Variants of a minibinder against truncated hemoglobin GlbO

The target was the group 2 truncated hemoglobin GlbO from Actinomycetes.

Target sequence: MTEIPRDTLQEQTFYEQVGGEETFRRLVHRFYQGVAEDPLLKPMYPEEDLGPAEERFRLFLMQYWGGPRTYTERRGHPRLRMRHVPFRVDRAAHDAWLGHMRTALDELGLAPEHEQRLWDYLTYAAASMVNTEG

Starting binder sequence: SEEEMEEEEELFEEIMEEVKEVLREAIENGMSFQEAFFEVLRFLRRQYREGRWKSFGQAFEFFMFLFENFMEMYDRVVRELEQ

Here is the predicted structure of the unmutated complex.
């Protein structure tokens, strides 16, 4: 008979609870499939191949939720490709980003409490930079 | 214009250096990876509220950049402090 590892609330990370690397791989892969087809978001990337961005984001989310830390070496200086994009990209880009993330989450089939926790974090993080009541 | 592009790049570099300092302080104070990430978000939100960015889109670009690059930035600062 197999019980929940460690039998305590704090011994299994959220990362482990939701299925580990495979869950975040599926989430982020589906998210970037949406980005690749999005005329607002795709131009924000300096690289034609989104694979490196996908890998970086997946590793970030894995570590954020308690997964393993993976060393990554970055080439060159980071550059913003969107400084020339029209002003209307600002809100539409935010909405598109969350929309693609919503779609990716929906397809995972997570337990409702896990899905809600991820969604709350992602919406809070996305909004915290630019969403002001005033 | 070419002058505006240079100004935006300079601002980006300034903010990135300040983010690295925020990270360094957070890690030296014993903050977790998650806590350090939120300290950086709080710092960036403050820059937006203080009018440092010219538009919502400019601020959102930094948010997207942060998500995709924070792990590498964090790991580099950790390694620097361990030396």
């Amino acid at each position: 008979m197999t019980e929940i590892p460690r039998d305590t609330l704090q011994e299994q990370t959220f990362y482990e609870q939701v299925g580990g690397e495979e869950t975040f791989r599926r989430l982020v892969h589906r998210f970037y499939q949406g980005v690749a087809e999005d005329p607002l978001l795709k131009p924000m990337y300096p690289e034609e191949d989104l694979g490196p961005a996908e890998e970086r984001f997946r590793l970030f989310l894995m570590q954020y939720w308690g997964g393993p830390r993976t060393y990554t070496e970055r080439r060159g200086h980071p550059r913003l490709r969107m400084r020339h994009v029209p002003f209307r990209v600002d809100r539409a880009a935010h909405d598109a980003w969350l929309g693609h993330m919503r779609t990716a989450l929906d397809e995972l089939g997570l337990a409702p409490e896990h899905e809600q926790r991820l969604w709350d974090y992602l919406t809070y993080a996305a909004a915290s930079m630019v969403n002001t009541e005033g | 214009s070419e002058e505006e592009m240079e100004e935006e790049e300079e601002l980006f570099e300034e903010i990135m250096e300040e983010v690295k300092e925020v990270l360094r302080e957070a890690i030296e104070n014993g903050m977790s990876f998650q806590e350090a990430f939120f300290e950086v978000l709080r710092f960036l939100r403050r820059q937006y509220r203080e009018g440092r960015w010219k538009s919502f889109g400019q601020a959102f670009e930094f948010f997207m950049f942060l998500f995709e690059n924070f792990m590498e930035m964090y790991d580099r600062v950790v390694r620097e402090l361990e030396q």

All structures and binding outcomes described here were computed by a structure prediction model, and none was measured experimentally.

The first design carried L44->V and F65->L. In the starting binder, L44 lay against target M129 and F65 against target P78. The result was a predicted loss, so the start remained the parent sequence, the best so far and the basis for further mutations. V44 still reached M129, but L65 shifted to target L80, which binder F12 no longer touched. Smaller side chains may have loosened the fit, though neither mutation was tested alone.

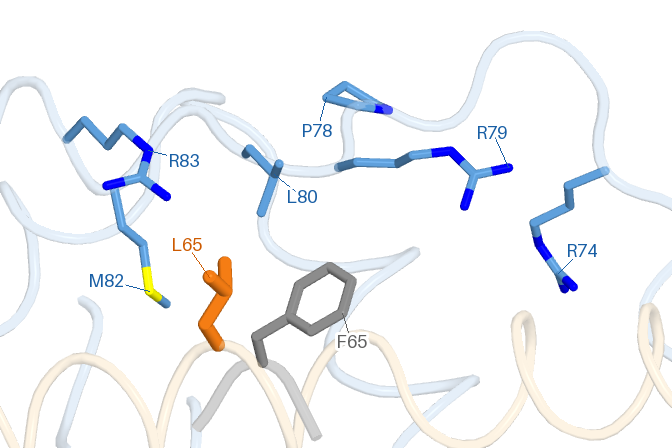
F65->L near target P78 and L80, with the old side chain in gray, the new one in orange and target residues in blue. Here and below, any dashes link polar atoms that lie close in one sampled model; the text counts only contacts that most of the models share.

The next design combined E8->W with E68->V. Binder E8 only grazed target R83, whereas E68 hydrogen-bonded to target Y32 and Y45. A large predicted loss followed. The binder could not be placed reliably, so no new contacts could be read. Valine's side chain cannot accept hydrogen bonds from tyrosine hydroxyls, which was a plausible cause, although the bulky tryptophan may have contributed.

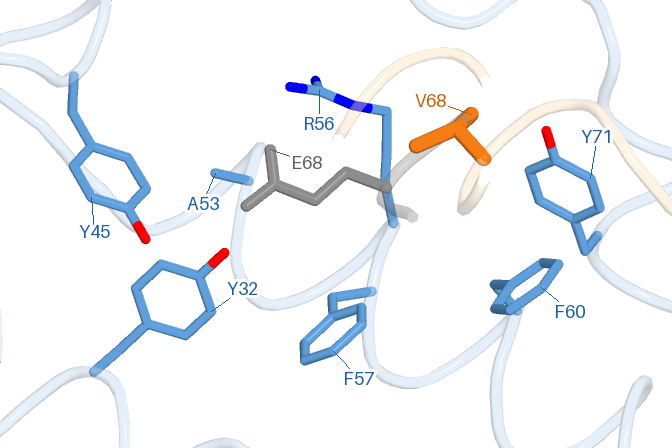
E68->V, with target Y32, Y45 and R56.

V78->K changed a residue in the binder's third helix that made marginal contact with target R69. Predicted binding was essentially unchanged, and the parent sequence was kept. The lysine brought a positive charge near that arginine, but a flexible side chain at the edge of the interface could probably ease the repulsion by staying in water.

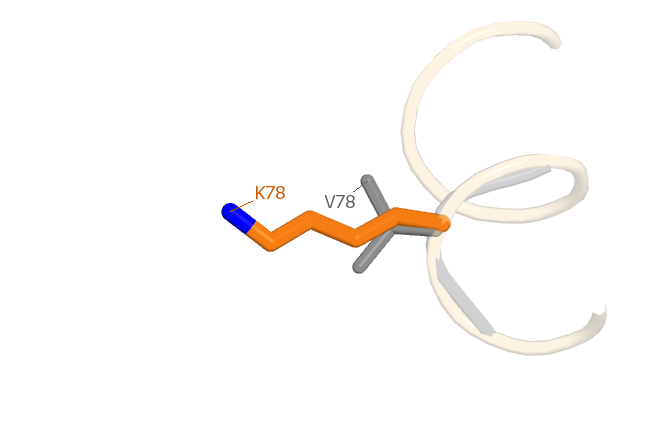
V78->K, with the old binder laid onto the new pose and no target residue close enough to draw.

E61->D shortened a binder glutamate that hydrogen-bonded to the backbone of target M82 and R83. There was neither a clear predicted gain nor a loss, and the mutation was not retained. The aspartate bonded to target H84 instead, suggesting that one polar contact could stand in for another along this loop.

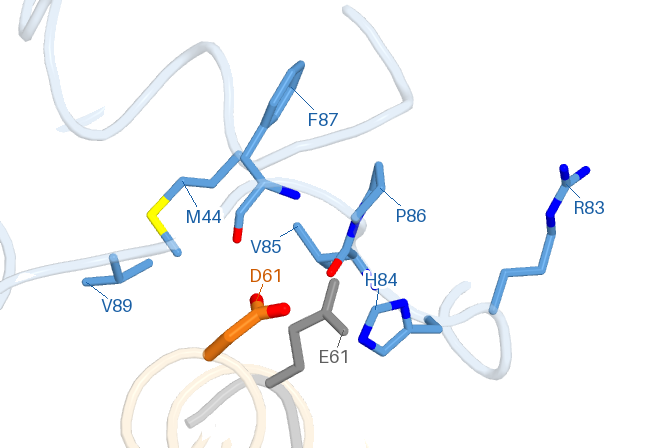
E61->D beside target R83, H84 and V85.

F62->I replaced a binder ring that only brushed target L80. This design registered a predicted loss. The isoleucine had no stable partner on the target, and binder M5, F12 and W53 lost touch with target H84, L80 and M129, respectively. The phenylalanine may have mattered indirectly, by supporting the arrangement of the binder's own helices.

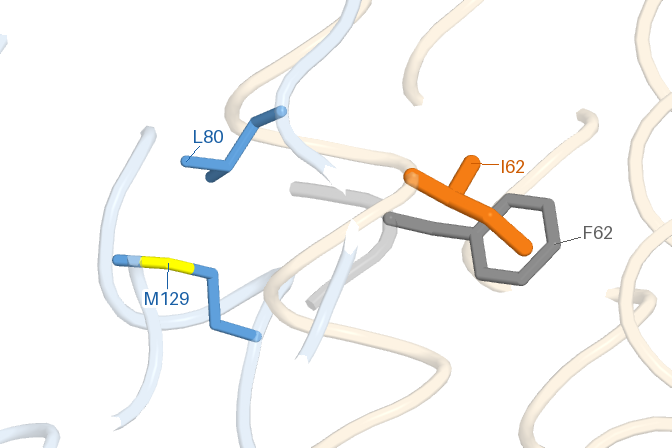
F62->I, with target L80 and M129.

F33->V and E61->Q were made together. Binder F33 rested against target F60, Q63 and Y64, while E61 bonded to the target backbone at M82 and R83. The prediction stayed about level, leaving the parent sequence in place. V33 made no lasting contact, and Q61 touched M82 without the hydrogen bonds. Neither the ring nor the charge appeared essential here, unless the two effects offset each other.

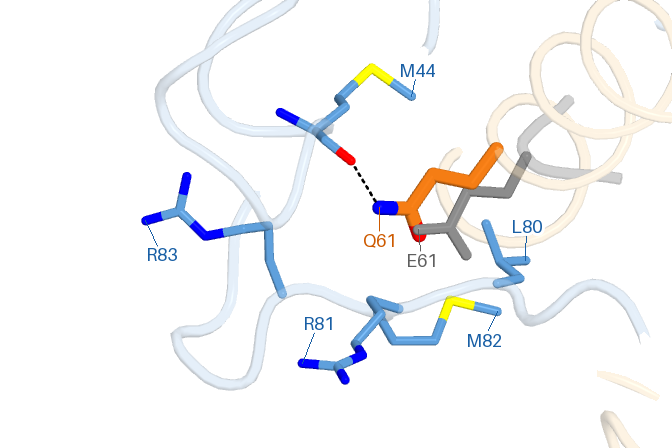
E61->Q near target R81, M82 and R83.

F67->M altered a third-helix residue seated among target F57, F60, W97 and A125. It produced a predicted gain, and this design became the parent sequence. The methionine kept the contacts with target F57 and F60, and binder N69 now met target P78. A flexible nonpolar chain probably fitted this aromatic pocket more easily than a rigid ring.

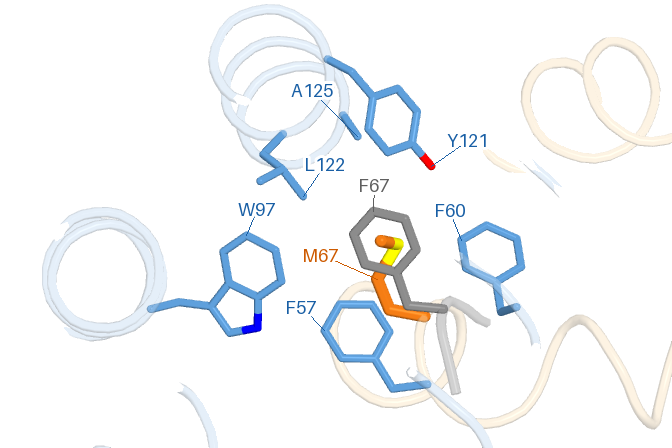
F67->M among target F57, F60 and W97.

On that background, F33->N put a small amide in place of the ring lying against target F60, Q63 and Y64. The predicted loss was large. N33 scarcely reached Q63, and elsewhere binder F65 and M71 parted from target P78 and R69. Since valine had been tolerated earlier, albeit in a different sequence, the likelier problem was a polar group beside an aromatic patch, more than the missing ring alone.

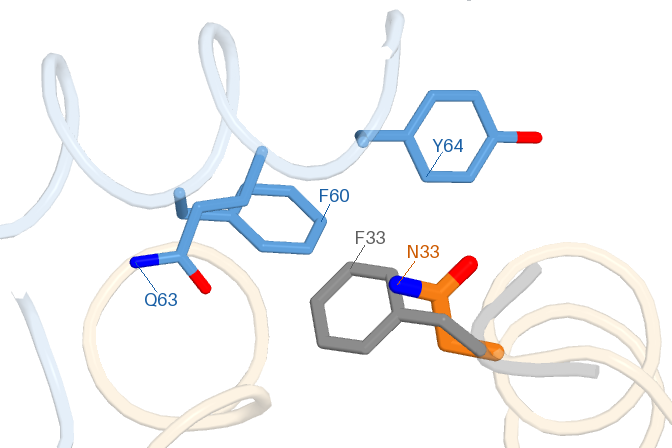
F33->N facing target F60, Q63 and Y64.

Another design paired E61->Y with R79->E. In the current parent sequence, E61 only skimmed target R81, M82 and F87, and R79 hardly touched target E73. The pair brought a predicted gain, and both mutations were carried forward. Y61 lay against target M44, M82 and V85 and hydrogen-bonded to the backbone of R81, while E79 formed a salt bridge with target R74. The added nonpolar contact, the complementary charge or both could have been responsible.

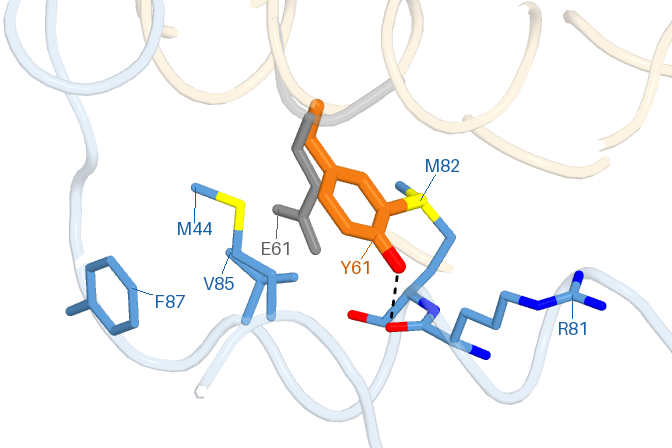
E61->Y, with target M44, R81, M82 and V85.

R49->A and F65->Y changed binder residues that touched target G134 and P78, respectively. Predicted binding held roughly steady, and neither was kept. A49 had no persistent contact, and Y65 only grazed target P78 and L80. The arginine's contact with the very end of the target chain was probably worth little.

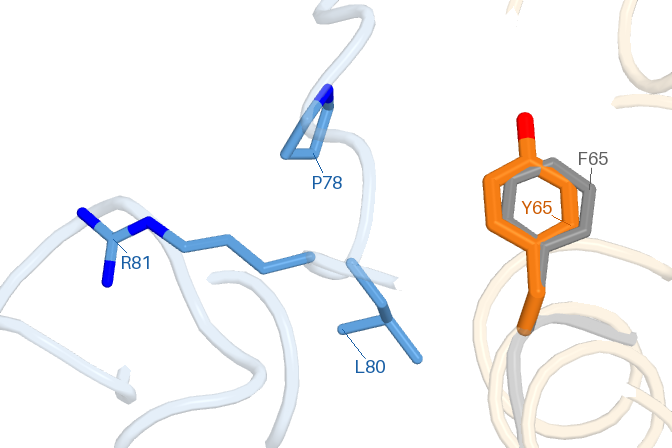
F65->Y near target P78, L80 and R81.

M64->L came with E79->K. Binder M64 nestled among target L41, M44, Y45 and W97, and E79 paired with target R74. The outcome was a predicted loss. L64 retained only M44 and W97, K79 lay against target Y71 without the salt bridge, and binder E68 lost its hydrogen bond to target Y45. Poorer filling of the pocket by branched leucine and the charge reversal were both plausible causes.

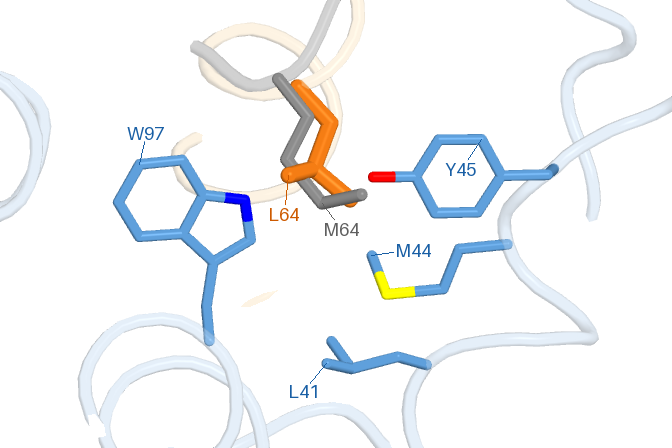
M64->L among target L41, M44, Y45 and W97.

The following design introduced E8->F and M71->L. Binder E8 made glancing contact with target M82 and V85, while M71 touched target L59, F60, R69 and T70. A predicted gain made this the new parent sequence. F8 settled against target M82, P86 and F87, and L71 kept L59 and F60 while reaching T72. Binder E2, E4 and M5 also gained contacts at target R83 or F87. The ring may have anchored the first helix on this nonpolar stretch, but its share could not be separated from the leucine's.

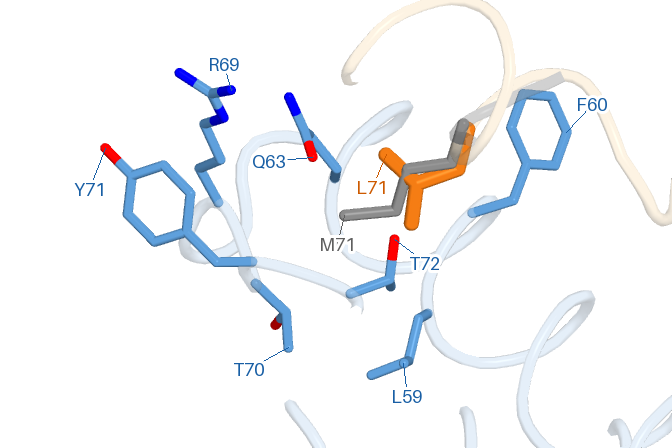
M71->L beside target L59, F60, T70 and T72.

E4->L exchanged a binder glutamate that leaned on target F87. No appreciable change was predicted, and the parent sequence stood. Leucine touched the same ring, so the glutamate's methylene groups may already have supplied what this peripheral site could use.

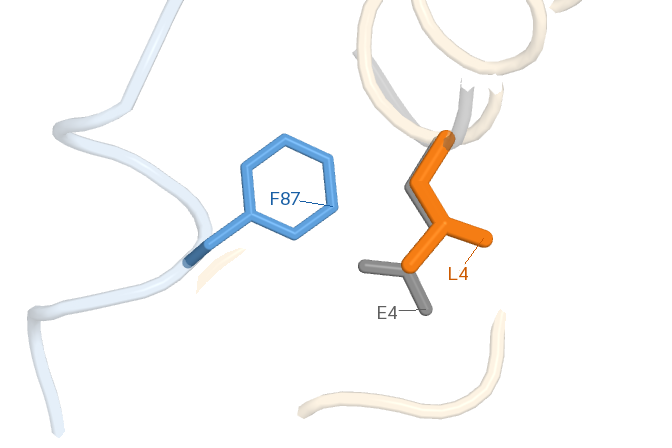
E4->L next to target F87.

L44->W and S55->Y enlarged two binder residues, the first in contact with target M129 and the second just within reach of target P86. Together they gave a predicted loss. W44 stayed on M129 and Y55 met target F87, but binder E9 lost its salt bridge to target R83 and binder L41 left target Y124. The extra bulk at either site may have displaced other contacts.

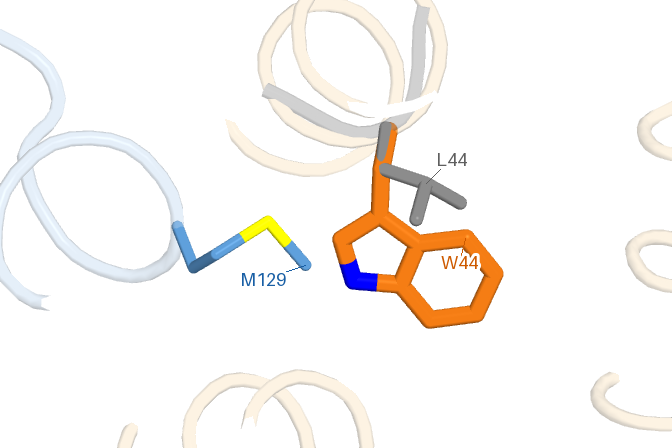
L44->W next to target M129.

M5->F was combined with E68->R. Binder M5 touched target R83, H84 and F87, and E68 held its hydrogen bonds to target Y32 and Y45. This design suffered a large predicted loss. F5 spread over target L80, M82, R83 and F87, while R68 gave up the tyrosine bonds and placed a positive charge near target R56. Both designs lacking E68 thus fared very badly, which pointed to the carboxylate, although each carried a second mutation.

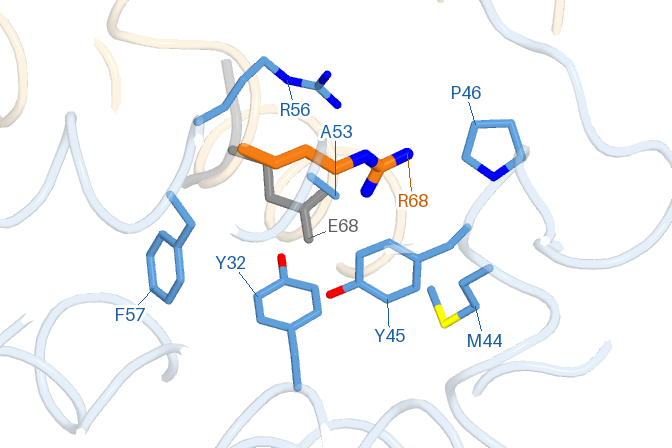
E68->R, with target Y32, Y45 and R56.

F8->M and E72->D changed the binder ring on target M82, P86 and F87 and the glutamate alongside target R74. A loss was predicted. M8 kept only M82, neighboring first-helix contacts fell away, and D72 merely brushed target R56. Methionine probably covered the patch less well than a flat ring, and aspartate may have been too short to reach R74.

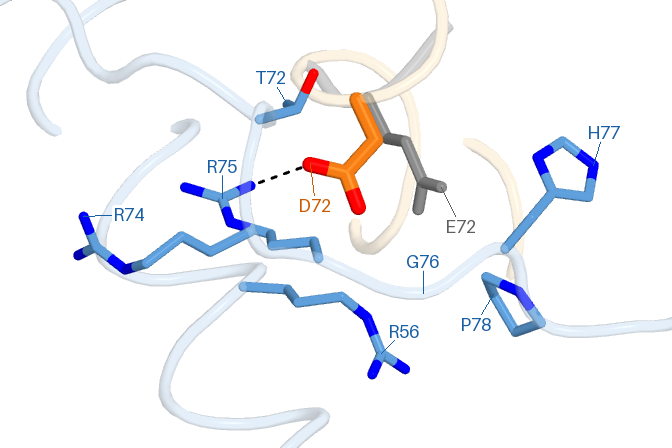
E72->D near target R56, T72 and R74.

Q34->M replaced a binder glutamine that lay against target Y64 and hydrogen-bonded to its backbone. The mutation led to a predicted loss. Methionine preserved the contact with Y64 but could not form the bond, which was the likely reason.

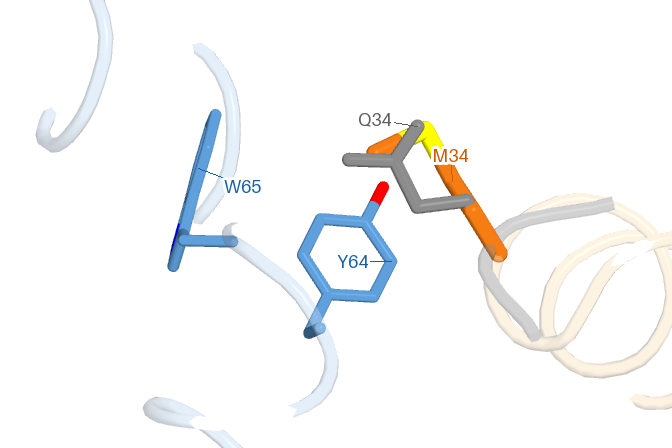
Q34->M beside target Y64 and W65.

The best design overall carried E8->F, E61->Y, F67->M, M71->L and R79->E. It showed a large predicted gain over the start, and its interface was modelled with confidence.

Final binder sequence: SEEEMEEFEELFEEIMEEVKEVLREAIENGMSFQEAFFEVLRFLRRQYREGRWKSFGQAFYFFMFLMENFLEMYDRVVEELEQ

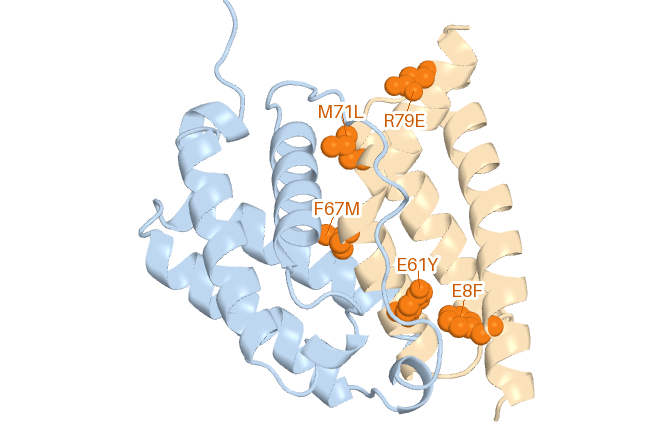
The whole final complex, with the target in pale blue, the binder in pale orange and side chains that differ from the start as orange spheres.

Against GlbO, the predictions favored a nonpolar core on the binder's third helix. Binder F56, F60 and F63, which were never varied, covered the surface around target H94, W97 and M129. Flexible methionine was preferred at position 67, against target F57 and F60, and possibly at 64, near target Y45. On the second helix, F33, F37 and F38 surrounded target Y64. Paired mutations supported aromatic rings at binder positions 8 and 61, on the target stretch from R81 to F87, along with leucine at 71.

The favored polar residues had specific partners: glutamate at 68 for target Y32 and Y45, glutamine at 34 for the backbone of target Y64, and probably glutamate at 79 for target R74. Binder positions 4, 49 and 78 tolerated the substitutions tried. The predictions weighed most heavily against asparagine at 33 and designs that replaced E68. They also disfavored isoleucine at 62, methionine at 34 and, less certainly, a smaller or larger side chain in place of binder L44.